Interviewer: The binder is an antibody Fv, and the surface it covers is a largely helical face of a DUF768 domain-containing protein from unclassified Methylobacterium, plus the loops beside it. Here are the sequences we begin from, each numbered straight along its chain.
Target: MAENPSNFVRDWISANVQTDPDQGGDIEARVAEIAEHLTAASREAEIPQDDPELAPDLLRDLIHAAIQPPTHPNHGRSE
Starting Fv, VH then VL: VH: EVQLVESGAEVKKPGSSVKVSCMASGGSLSNYAISWVRQAPGQGLEWMGGISLVDDTPNYAQKFQGRVTITADASTSTVYMELSSLRSEDTAVYYCARVVELYISGRLKLIILVWGQGTTVTVSS VL: QSALTQPASLSGSPGQSITISCSGSSSDVGGYNFFSWYQQHPGKAPKLIIYDVSKRMSGVSDRLSGSKSGTTASLTISGLQAEDEADYYCSSNTDSGNIVFGGGTKLTVL

Here is the predicted structure of the unmutated complex.
């Protein structure tokens, strides 16, 4: 087993994804592309691809949140 | 492959307390919240409360407010749930679970991604 | 009383489709718009199968699908197989961070 998958995903996103709340363009296409890179990195790290931490839709949701964190969190929750 | 490992089964008398531990194998839980969910024999799932590992802030279901205490030890990657004033109705399997916090369309979404194996707590006199 | 209402049991024959409903209270305005589904086989911990109404987890068969209409979520299982026999729980959360489960549905495949 390589790394803890949760820590791997967190650390990779922190190192490779920049907050850009004002950036225009096709955010979903950017998220999909970044998710492909994260998945490829997880394969190189030998993380089992059926691990729930690597579910494709979940990775996209996490990346989307990292690019555009909520501007009005309901109660002190922030990235 | 990350596993949540809970402490072993407990047999308790009414009026006592139980403290169940939940530890991540293979590393830190720093990105997630941990929830505790119990299931009495033949019954459904019941959320008891959780804790955010970012700031160690607990949140408790109203039913358990005052009887449950959830704490975290970052140095050991372990979360604890203590339930006091035990009754026979507290006989259940107690699960810890890794929760992912997401904001989609400005709304908070909590997803229980990974479950521990469960700890059986039996309360009998 | 659960804030999410599910039928207590359902049954179907192999090859059929069934739908498990999960109805939120209308008094919870805006509270239960995001639903997750958990599958629990006897003696096992629950497993997340679908989140955010319809997003399927890895390894979950495309025979399982989720949908929502108003405050009612639905889990549909097509082509029933013996392995689908399990308890199913819907779940949502409040904006204040409380997780809520439905009462659960025991699915029997006959």
């Amino acid at each position: 087993m390589a790394e803890n998958p949760s820590n791997f995903v967190r650390d990779w996103i922190s190192a490779n994804v920049q907050t850009d709340p004002d950036q225009g363009g096709d955010i979903e296409a950017r998220v999909a592309e970044i998710a492909e890179h994260l998945t490829a990195a997880s394969r190189e790290a030998e993380i089992p691809q059926d691990d729930p931490e690597l579910a494709p839709d979940l990775l996209r949701d996490l990346i989307h949140a990292a690019i555009q964190p909520p501007t009005h969190p309901n109660h002190g929750r922030s990235e | 492959e990350v596993q949540l490992v809970e402490s072993g089964a407990e047999v308790k008398k009414p009026g006592s307390s139980v403290k169940v531990s939940c530890m991540a194998s293979g590393g830190s839980l720093s990105n997630y919240a941990i929830s505790w969910v119990r299931q009495a024999p033949g019954q459904g799932l019941e959320w008891m409360g959780g804790i955010s590992l970012v700031d160690d802030t607990p949140n408790y279901a109203q039913k358990f407010q005052g009887r449950v205490t959830i704490t975290a030890d970052a140095s050991t990657s372990t979360v604890y749930m203590e339930l006091s004033s035990l009754r026979s109705e507290d006989t259940a399997v107690y699960y810890c679970a890794r929760v992912v916090e997401l904001y989609i369309s400005g709304r908070l979404k909590l997803i229980i991604l990974v479950w521990g194996q469960g700890t059986t707590v039996t309360v009998s006199s | 009383q659960s804030a999410l209402t599910q039928p207590a049991s359902l049954s179907g024959s192999p090859g059929q489709s069934i739908t498990i409903s999960c109805s939120g209270s209308s008094s919870d305005v805006g509270g239960y718009n995001f639903f997750s589904w958990y599958q629990q086989h006897p003696g096992k911990a629950p497993k997340l199968i679908i989140y955010d109404v319809s997003k399927r987890m890895s390894g979950v068969s495309d025979r399982l699908s989720g949908s929502k209409s108003g405050t009612t979520a639905s889990l549909t299982i097509s082509g029933l197989q013996a392995e689908d026999e399990a308890d199913y729980y819907c779940s949502s959360n409040t904006d204040s961070g409380n997780i809520v489960f439905g009462g659960g549905t025991k699915l029997t495949v006959l």
What does that surface offer?

Designer: A greasy strip with charges around it. Target Leu58, Asp61, Leu62 and Ala65 lie on a helix, with Pro52 and Glu53 in a loop beside it and Arg10 and Arg77 further out. In the starting model, VH Leu102 packs on Asp61 and Leu62, and VH Leu113 on Pro52, Glu53 and Leu58. VL Tyr51 and Lys55 both engage Asp57 and Asp61. These structures, and every binding outcome we discuss, are computed rather than measured, so real binding remains unknown.

Interviewer: Step 1 combines VH Asn31→Gly, Ser52→Asp and Leu108→Trp. How would you classify the effect on interface affinity: enhancing, neutral or detrimental?

Designer: Asn31, in CDR-H1, packs on target Arg10. Ser52 in CDR-H2 and Leu108 in CDR-H3 have no steady contact. The prediction is detrimental, so the parent sequence stays. The variant's modelled placement is too uncertain to read new contacts from, and the loss goes unexplained.

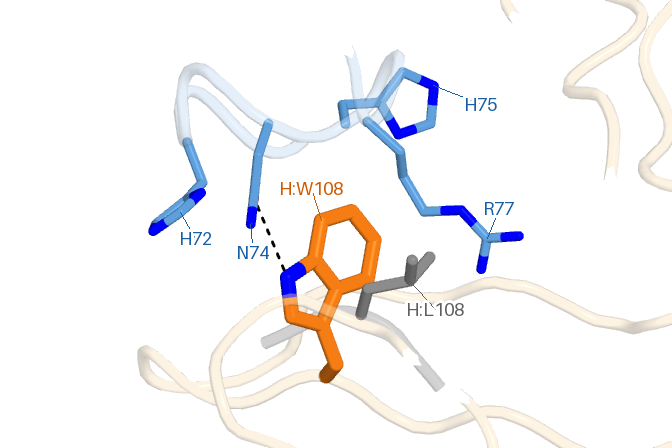
VH Leu108→Trp near target His72, Asn74, His75 and Arg77, with the old side chain gray, the new one orange and the target's residues blue. Only one of the repeated predictions is pictured each time, with dashes for its possible hydrogen bonds; the text follows the consensus of the predictions, so the two can differ.

Interviewer: Step 2 keeps VH Asn31→Gly and Leu108→Trp but adds VL Met57→Leu. Should I expect binding to stay intact or change?

Designer: Met57, in CDR-L2, packs on target Pro52 and Ala55; Asn31 still lies on Arg10, and Leu108 touches nothing steadily. Expect a change for the worse. The parent sequence is kept. Again the model settles on no reliable arrangement, so I can't say which mutation hurts.

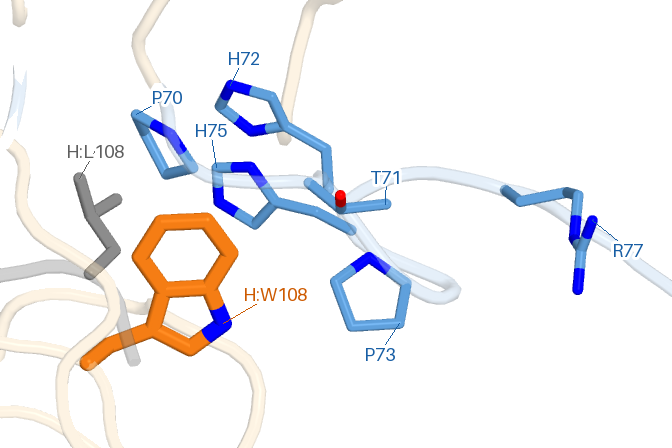
VH Leu108→Trp with target Pro70, Thr71, His72, Pro73, His75 and Arg77.

Interviewer: Step 3 is VH Ser105→Arg with Leu108→Trp. Is binding predicted to drop?

Designer: Both residues sit in CDR-H3, and neither has a steady target contact beforehand. Yes, a drop is predicted, and the parent sequence stands. With no dependable placement for the variant, the contacts offer no explanation.

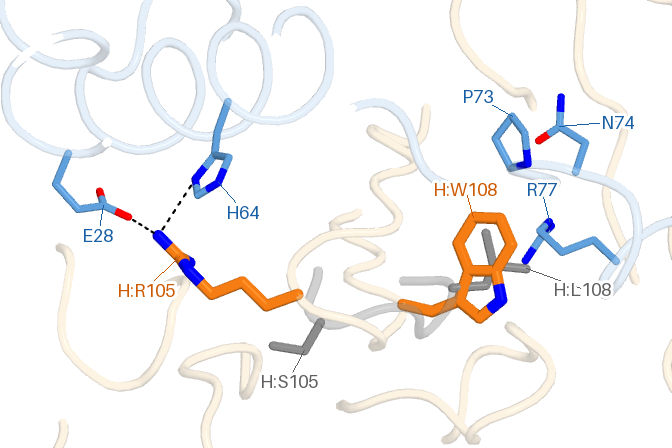
VH Ser105→Arg and Leu108→Trp, drawn with target Glu28, His64, Pro73, Asn74 and Arg77.

Interviewer: Step 4 turns to CDR-L1, with VL Gly30→Glu and Asn33→Ser. Would this variant be preferred over the parent sequence?

Designer: Neither old residue makes a steady target contact. Yes, the variant is predicted to bind better, and both mutations carry forward. The new Glu30 and Ser33 don't reach the target steadily either, so the gain has no visible cause at the interface.

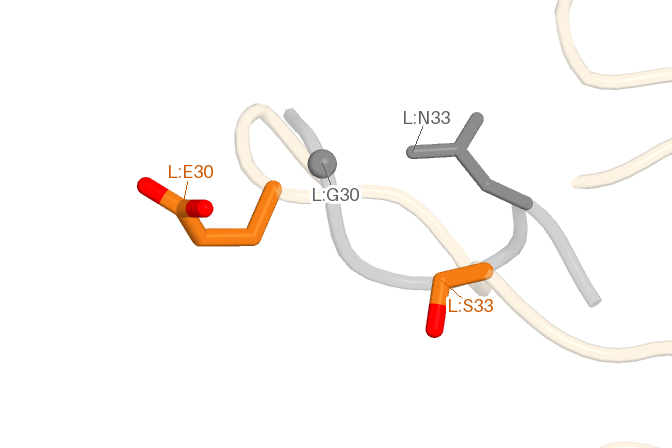
VL Gly30→Glu and Asn33→Ser, with no target residue close enough to be drawn.

Interviewer: Step 5 pairs VH Leu113→Pro with VL Tyr51→Gln. What happens to binding?

Designer: Leu113 packs on target Pro52, Glu53 and Leu58. Tyr51's side chain hydrogen-bonds to the backbone of Asp57 and Leu58 and to Asp61, and packs on the first two. Binding likely falls by a large margin, so neither mutation is kept. The new placement is unreliable, but glutamine has no aromatic ring to replace tyrosine's packing, which may contribute.

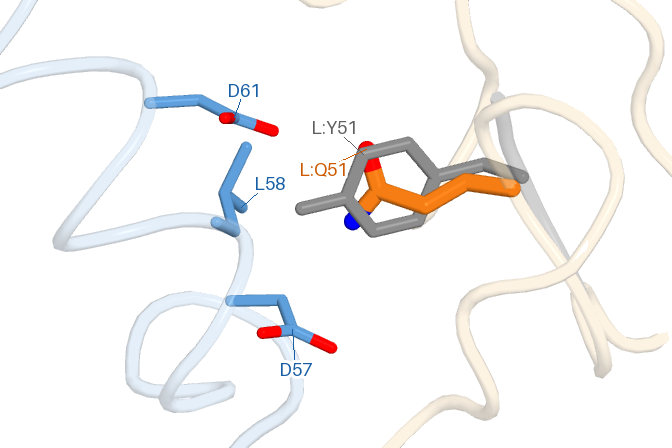
VL Tyr51→Gln laid onto the earlier design's pose, beside target Asp57, Leu58 and Asp61.

Interviewer: Step 6 is a single mutation, VH Val114→His. Does it outperform the parent sequence?

Designer: Val114, at the end of CDR-H3, only grazes target Glu53. No, the prediction puts them on par, and the parent sequence stays. His114 grazes Ser6 and Glu53, while the whole placement shifts a little: VH Thr57 now packs on Arg77, and Leu102 on Leu58. A marginal contact traded for another marginal one fits a level result.

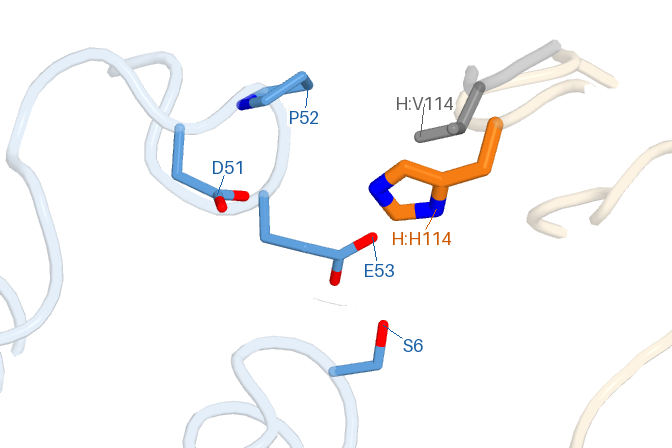
VH Val114→His near target Ser6, Asp51, Pro52 and Glu53.

Interviewer: Step 7 brings VH Gly26→Val, Asn31→Lys and Ile104→Tyr. Enhancing, neutral or detrimental?

Designer: Gly26 brushes target Asn4, Asn31 hydrogen-bonds to and packs on Arg10, and Ile104 brushes Asp61. Detrimental, by prediction; nothing carries forward. Yet there are new contacts: Val26 makes a backbone hydrogen bond to Asn4, and Tyr104 packs on and hydrogen-bonds to His64. Lys31 still packs on Arg10 but loses the hydrogen bond, and setting two positive charges together is a plausible cost.

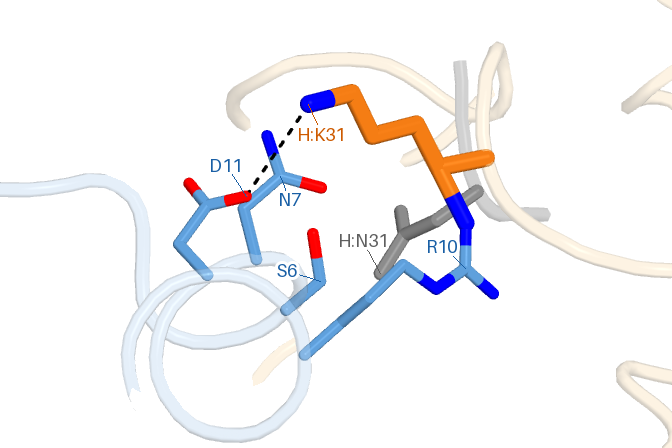
VH Asn31→Lys with target Ser6, Asn7, Arg10 and Asp11.

Interviewer: Step 8 joins VH Leu102→His and Tyr103→Glu to VL Met57→Trp. Should I expect binding to hold or change?

Designer: Leu102 packs on target Asp61 and Leu62, Tyr103 skims Ala65 and Arg77, and Met57 packs on Pro52 and Ala55. Expect a large change for the worse; the parent sequence remains. No trustworthy new contacts emerge. Polar histidine is probably a poor stand-in for leucine against Leu62, though the three effects can't be separated.

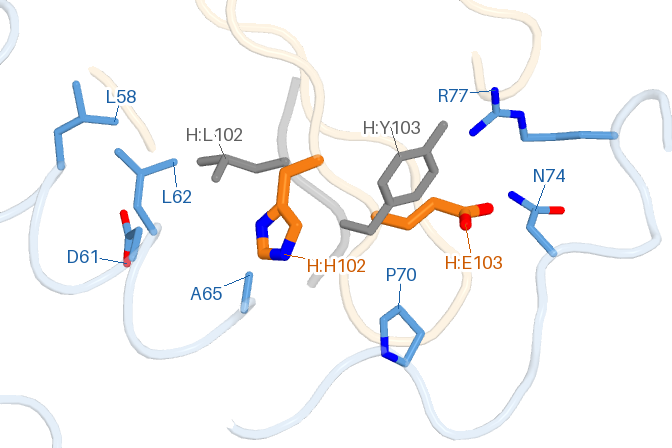
VH Leu102→His and Tyr103→Glu laid onto the earlier design's pose, around target Leu58, Asp61, Leu62, Ala65, Pro70, Asn74 and Arg77.

Interviewer: Step 9 has VH Ser28→Thr and Leu113→Asn, plus VL Ser58→Asn. Suppose they're introduced: does predicted binding drop?

Designer: Leu113 packs on target Pro52, Glu53 and Leu58. The two serines make only glancing contacts, VH Ser28 with Asn7 and VL Ser58 with Ala55 and Pro56. Yes, a large drop is predicted, and all three are set aside. The variant's placement is unclear, but polar asparagine likely gives up leucine's nonpolar packing.

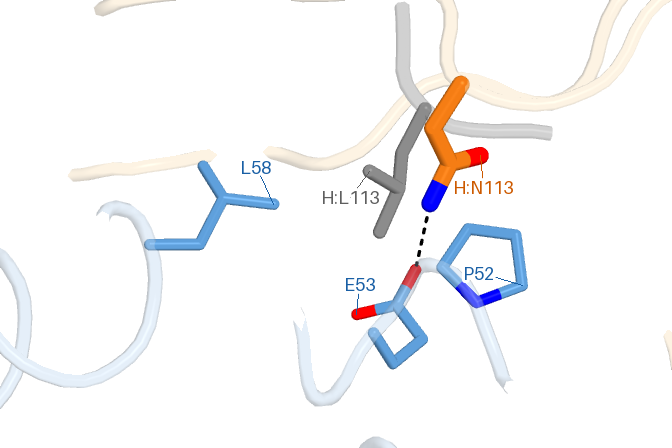
VH Leu113→Asn beside target Pro52, Glu53 and Leu58.

Interviewer: Step 10 applies step 2's trio, VH Asn31→Gly and Leu108→Trp with VL Met57→Leu, to a parent sequence now carrying VL Glu30 and Ser33. Would it be preferred?

Designer: Asn31 hydrogen-bonds to and packs on target Arg10, Leu108 has no steady contact, and Met57 packs on Pro52 and Ala55. Yes, this time better binding is predicted, and all three carry forward. Trp108 packs on Ala65, Gln68, His72 and Asn74, and hydrogen-bonds to His72 and, through its backbone, Asn74. Leu57 keeps Pro52; Gly31 lets go of Arg10, which VH Ser30 and Tyr32 now contact. Tryptophan's broad aromatic surface may help, but the contacts don't reveal why the trio needs this background.

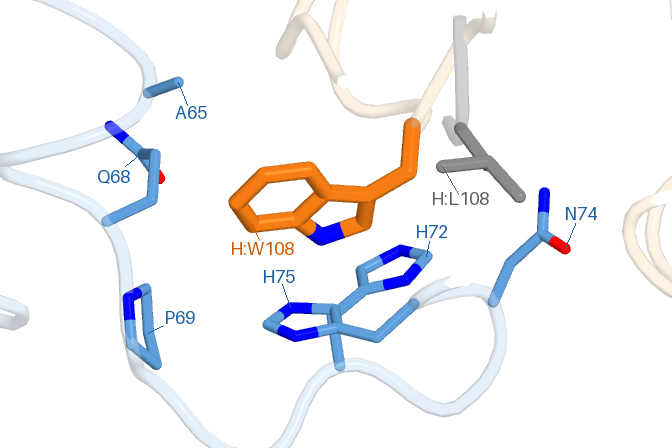
VH Leu108→Trp, with the old binder laid onto the new pose, near target Ala65, Gln68, Pro69, His72, Asn74 and His75.

Interviewer: Step 11 makes VH Ser52→Asp alone. What happens to binding?

Designer: Ser52 has no steady target contact. Binding likely goes up, and Asp52 joins the parent sequence. It packs on and hydrogen-bonds to target His75, while VL Ser58 gains a hydrogen bond to the backbone of Ala55. An acidic side chain suits histidine, which can carry positive charge; as the only mutation, it earns the predicted gain.

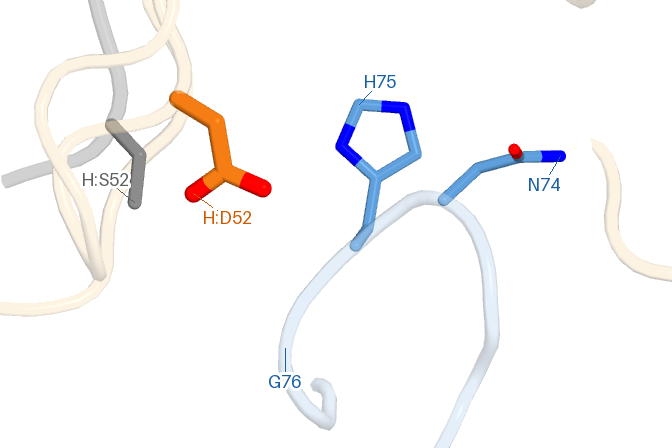
VH Ser52→Asp near target Asn74, His75 and Gly76.

Interviewer: Step 12 is VH Pro58→Leu, also alone. Does it outperform the parent sequence?

Designer: Pro58, in CDR-H2, has no steady target contact. No, the two are predicted to be on par, so proline stays. Leu58 doesn't reach the target either, which fits. Elsewhere, VH Val2 packs on Ser6, but VH Glu1 comes near Asp51, a like charge.

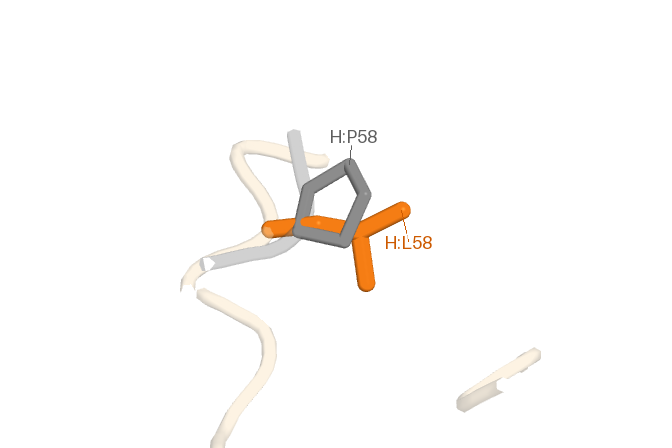
VH Pro58→Leu, with no target residue close enough to be drawn.

Interviewer: Step 13 couples VH Leu102→Lys with Ile111→Tyr. How do you classify it?

Designer: Leu102 now packs on target Leu58, Asp61 and Leu62; Ile111 just brushes Leu58. Strongly detrimental, by prediction, and the parent sequence holds. There's no reliable new placement. A charged lysine probably fits poorly between two leucines, even with Asp61 nearby, but Tyr111 could share the blame.

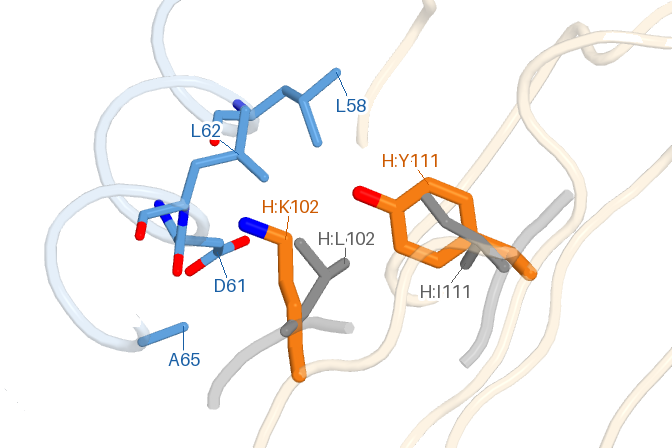
VH Leu102→Lys and Ile111→Tyr laid onto the earlier design's pose, with target Leu58, Asp61, Leu62 and Ala65.

Interviewer: Step 14 takes VH Trp108→Leu and Leu110→Met, with VL Gly31→Tyr. Will binding stay intact?

Designer: Trp108 packs on target Ala65, Gln68 and His72, Leu110 grazes His75, and VL Gly31 touches nothing steadily. Expect a change for the worse; the parent sequence keeps its tryptophan. Leu108 reaches Pro70 and His72 but loses Ala65 and Gln68, and neither Met110 nor Tyr31 makes steady contact. Leucine's smaller surface is a likely factor.

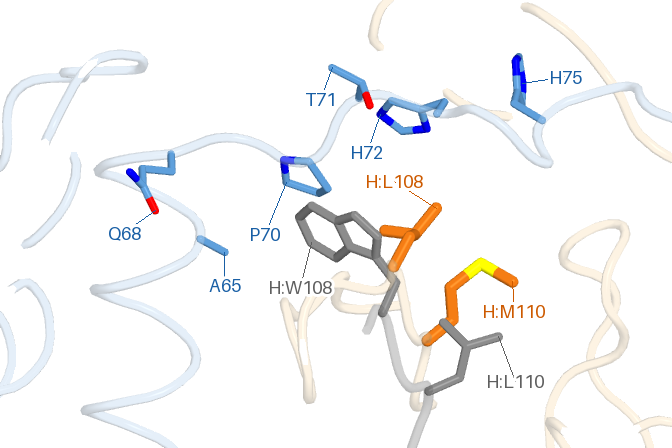
VH Trp108→Leu and Leu110→Met around target Ala65, Gln68, Pro70, Thr71, His72 and His75.

Interviewer: Step 15 mixes VH Arg98→Gln and Leu102→Phe with VL Lys55→Ile. Is a drop predicted?

Designer: Arg98 hydrogen-bonds to target Ser6, Leu102 packs on Leu58, Asp61 and Leu62, and Lys55 packs on Asp57 and forms a salt bridge with Asp61. Yes, a large drop, so none is adopted. New contacts can't be read with confidence, but uncharged isoleucine cannot replace lysine's salt bridge.

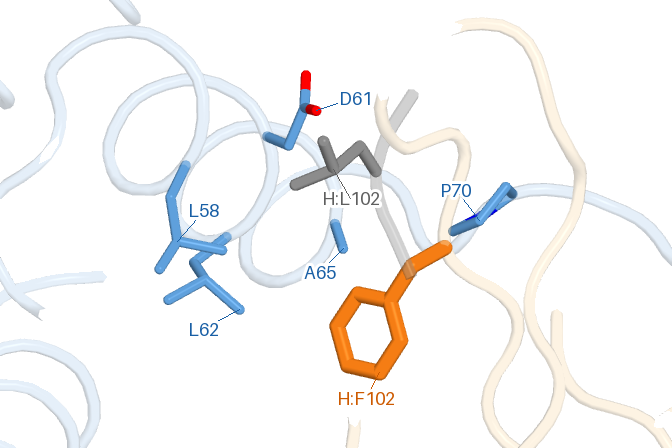
VH Leu102→Phe near target Leu58, Asp61, Leu62, Ala65 and Pro70.

Interviewer: Step 16 changes three CDR-H3 residues: VH Ser105→Arg, Lys109→Tyr and Ile111→Leu. Would it be preferred?

Designer: Ser105 and Lys109 have no steady target contact, and Ile111 grazes Leu58. Yes, it's predicted to bind better, and all three carry forward. Arg105 and Tyr109 still make no steady contact, and Leu111 merely grazes Leu58 as before. The contacts don't account for the gain.

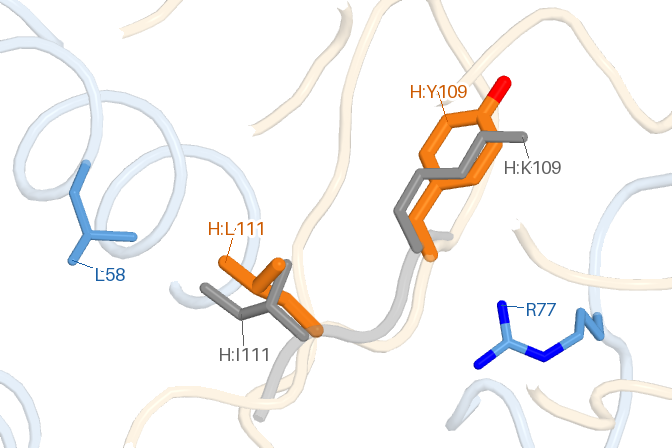
VH Lys109→Tyr and Ile111→Leu, with target Leu58 and Arg77.

Interviewer: Which design comes out best overall?

Designer: The one from step 16, predicted to bind far better than the starting Fv.
Final Fv, VH then VL: VH: EVQLVESGAEVKKPGSSVKVSCMASGGSLSGYAISWVRQAPGQGLEWMGGIDLVDDTPNYAQKFQGRVTITADASTSTVYMELSSLRSEDTAVYYCARVVELYIRGRWYLLILVWGQGTTVTVSS VL: QSALTQPASLSGSPGQSITISCSGSSSDVEGYSFFSWYQQHPGKAPKLIIYDVSKRLSGVSDRLSGSKSGTTASLTISGLQAEDEADYYCSSNTDSGNIVFGGGTKLTVL

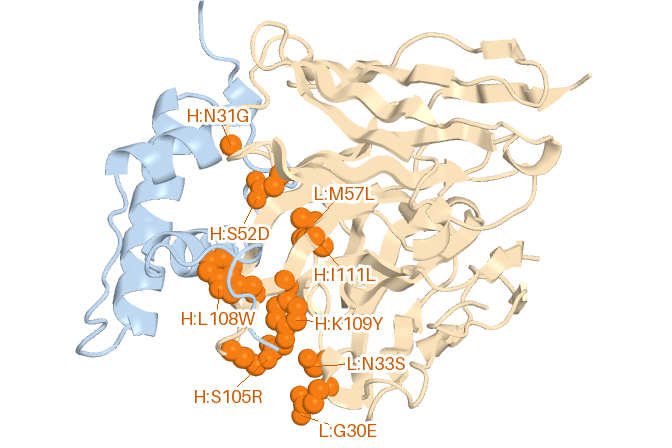
The whole final complex, target pale blue and binder pale orange, with side chains that differ from the start as orange spheres.

Interviewer: So what does this target want from a binder?

Designer: The predictions favor nonpolar packing at its center. VH Leu102 covers target Asp61 and Leu62, and histidine, lysine and phenylalanine there all come with large predicted losses. VH Leu113 covers Glu53 and Leu58, and proline and asparagine fare just as badly. Each came with other mutations, so the blame is shared, but keeping both leucines is the safer choice.

Around that center, match the charges. VL Lys55 pairs with Asp61, VH Arg98 with Glu53, and VL Tyr51 holds the helix by both packing and hydrogen bonds. Avoid trading these for side chains that can't do the same, though those losses too came in combinations.

At the edge, VH Asp52 has the cleanest support, since it was tested alone, even though its His75 contact isn't among the final model's main ones. VH Trp108 packs on Ala65 and Gln68, but tryptophan there is favored only once VL Glu30 and Ser33 are in place, so a mutation that fails in one background may deserve another try in a later one. At VH 31, glycine is acceptable in that later background, while lysine beside Arg10 looks unwise. VL 57 suits a modest nonpolar residue such as leucine against Pro52; tryptophan appeared only in a losing combination.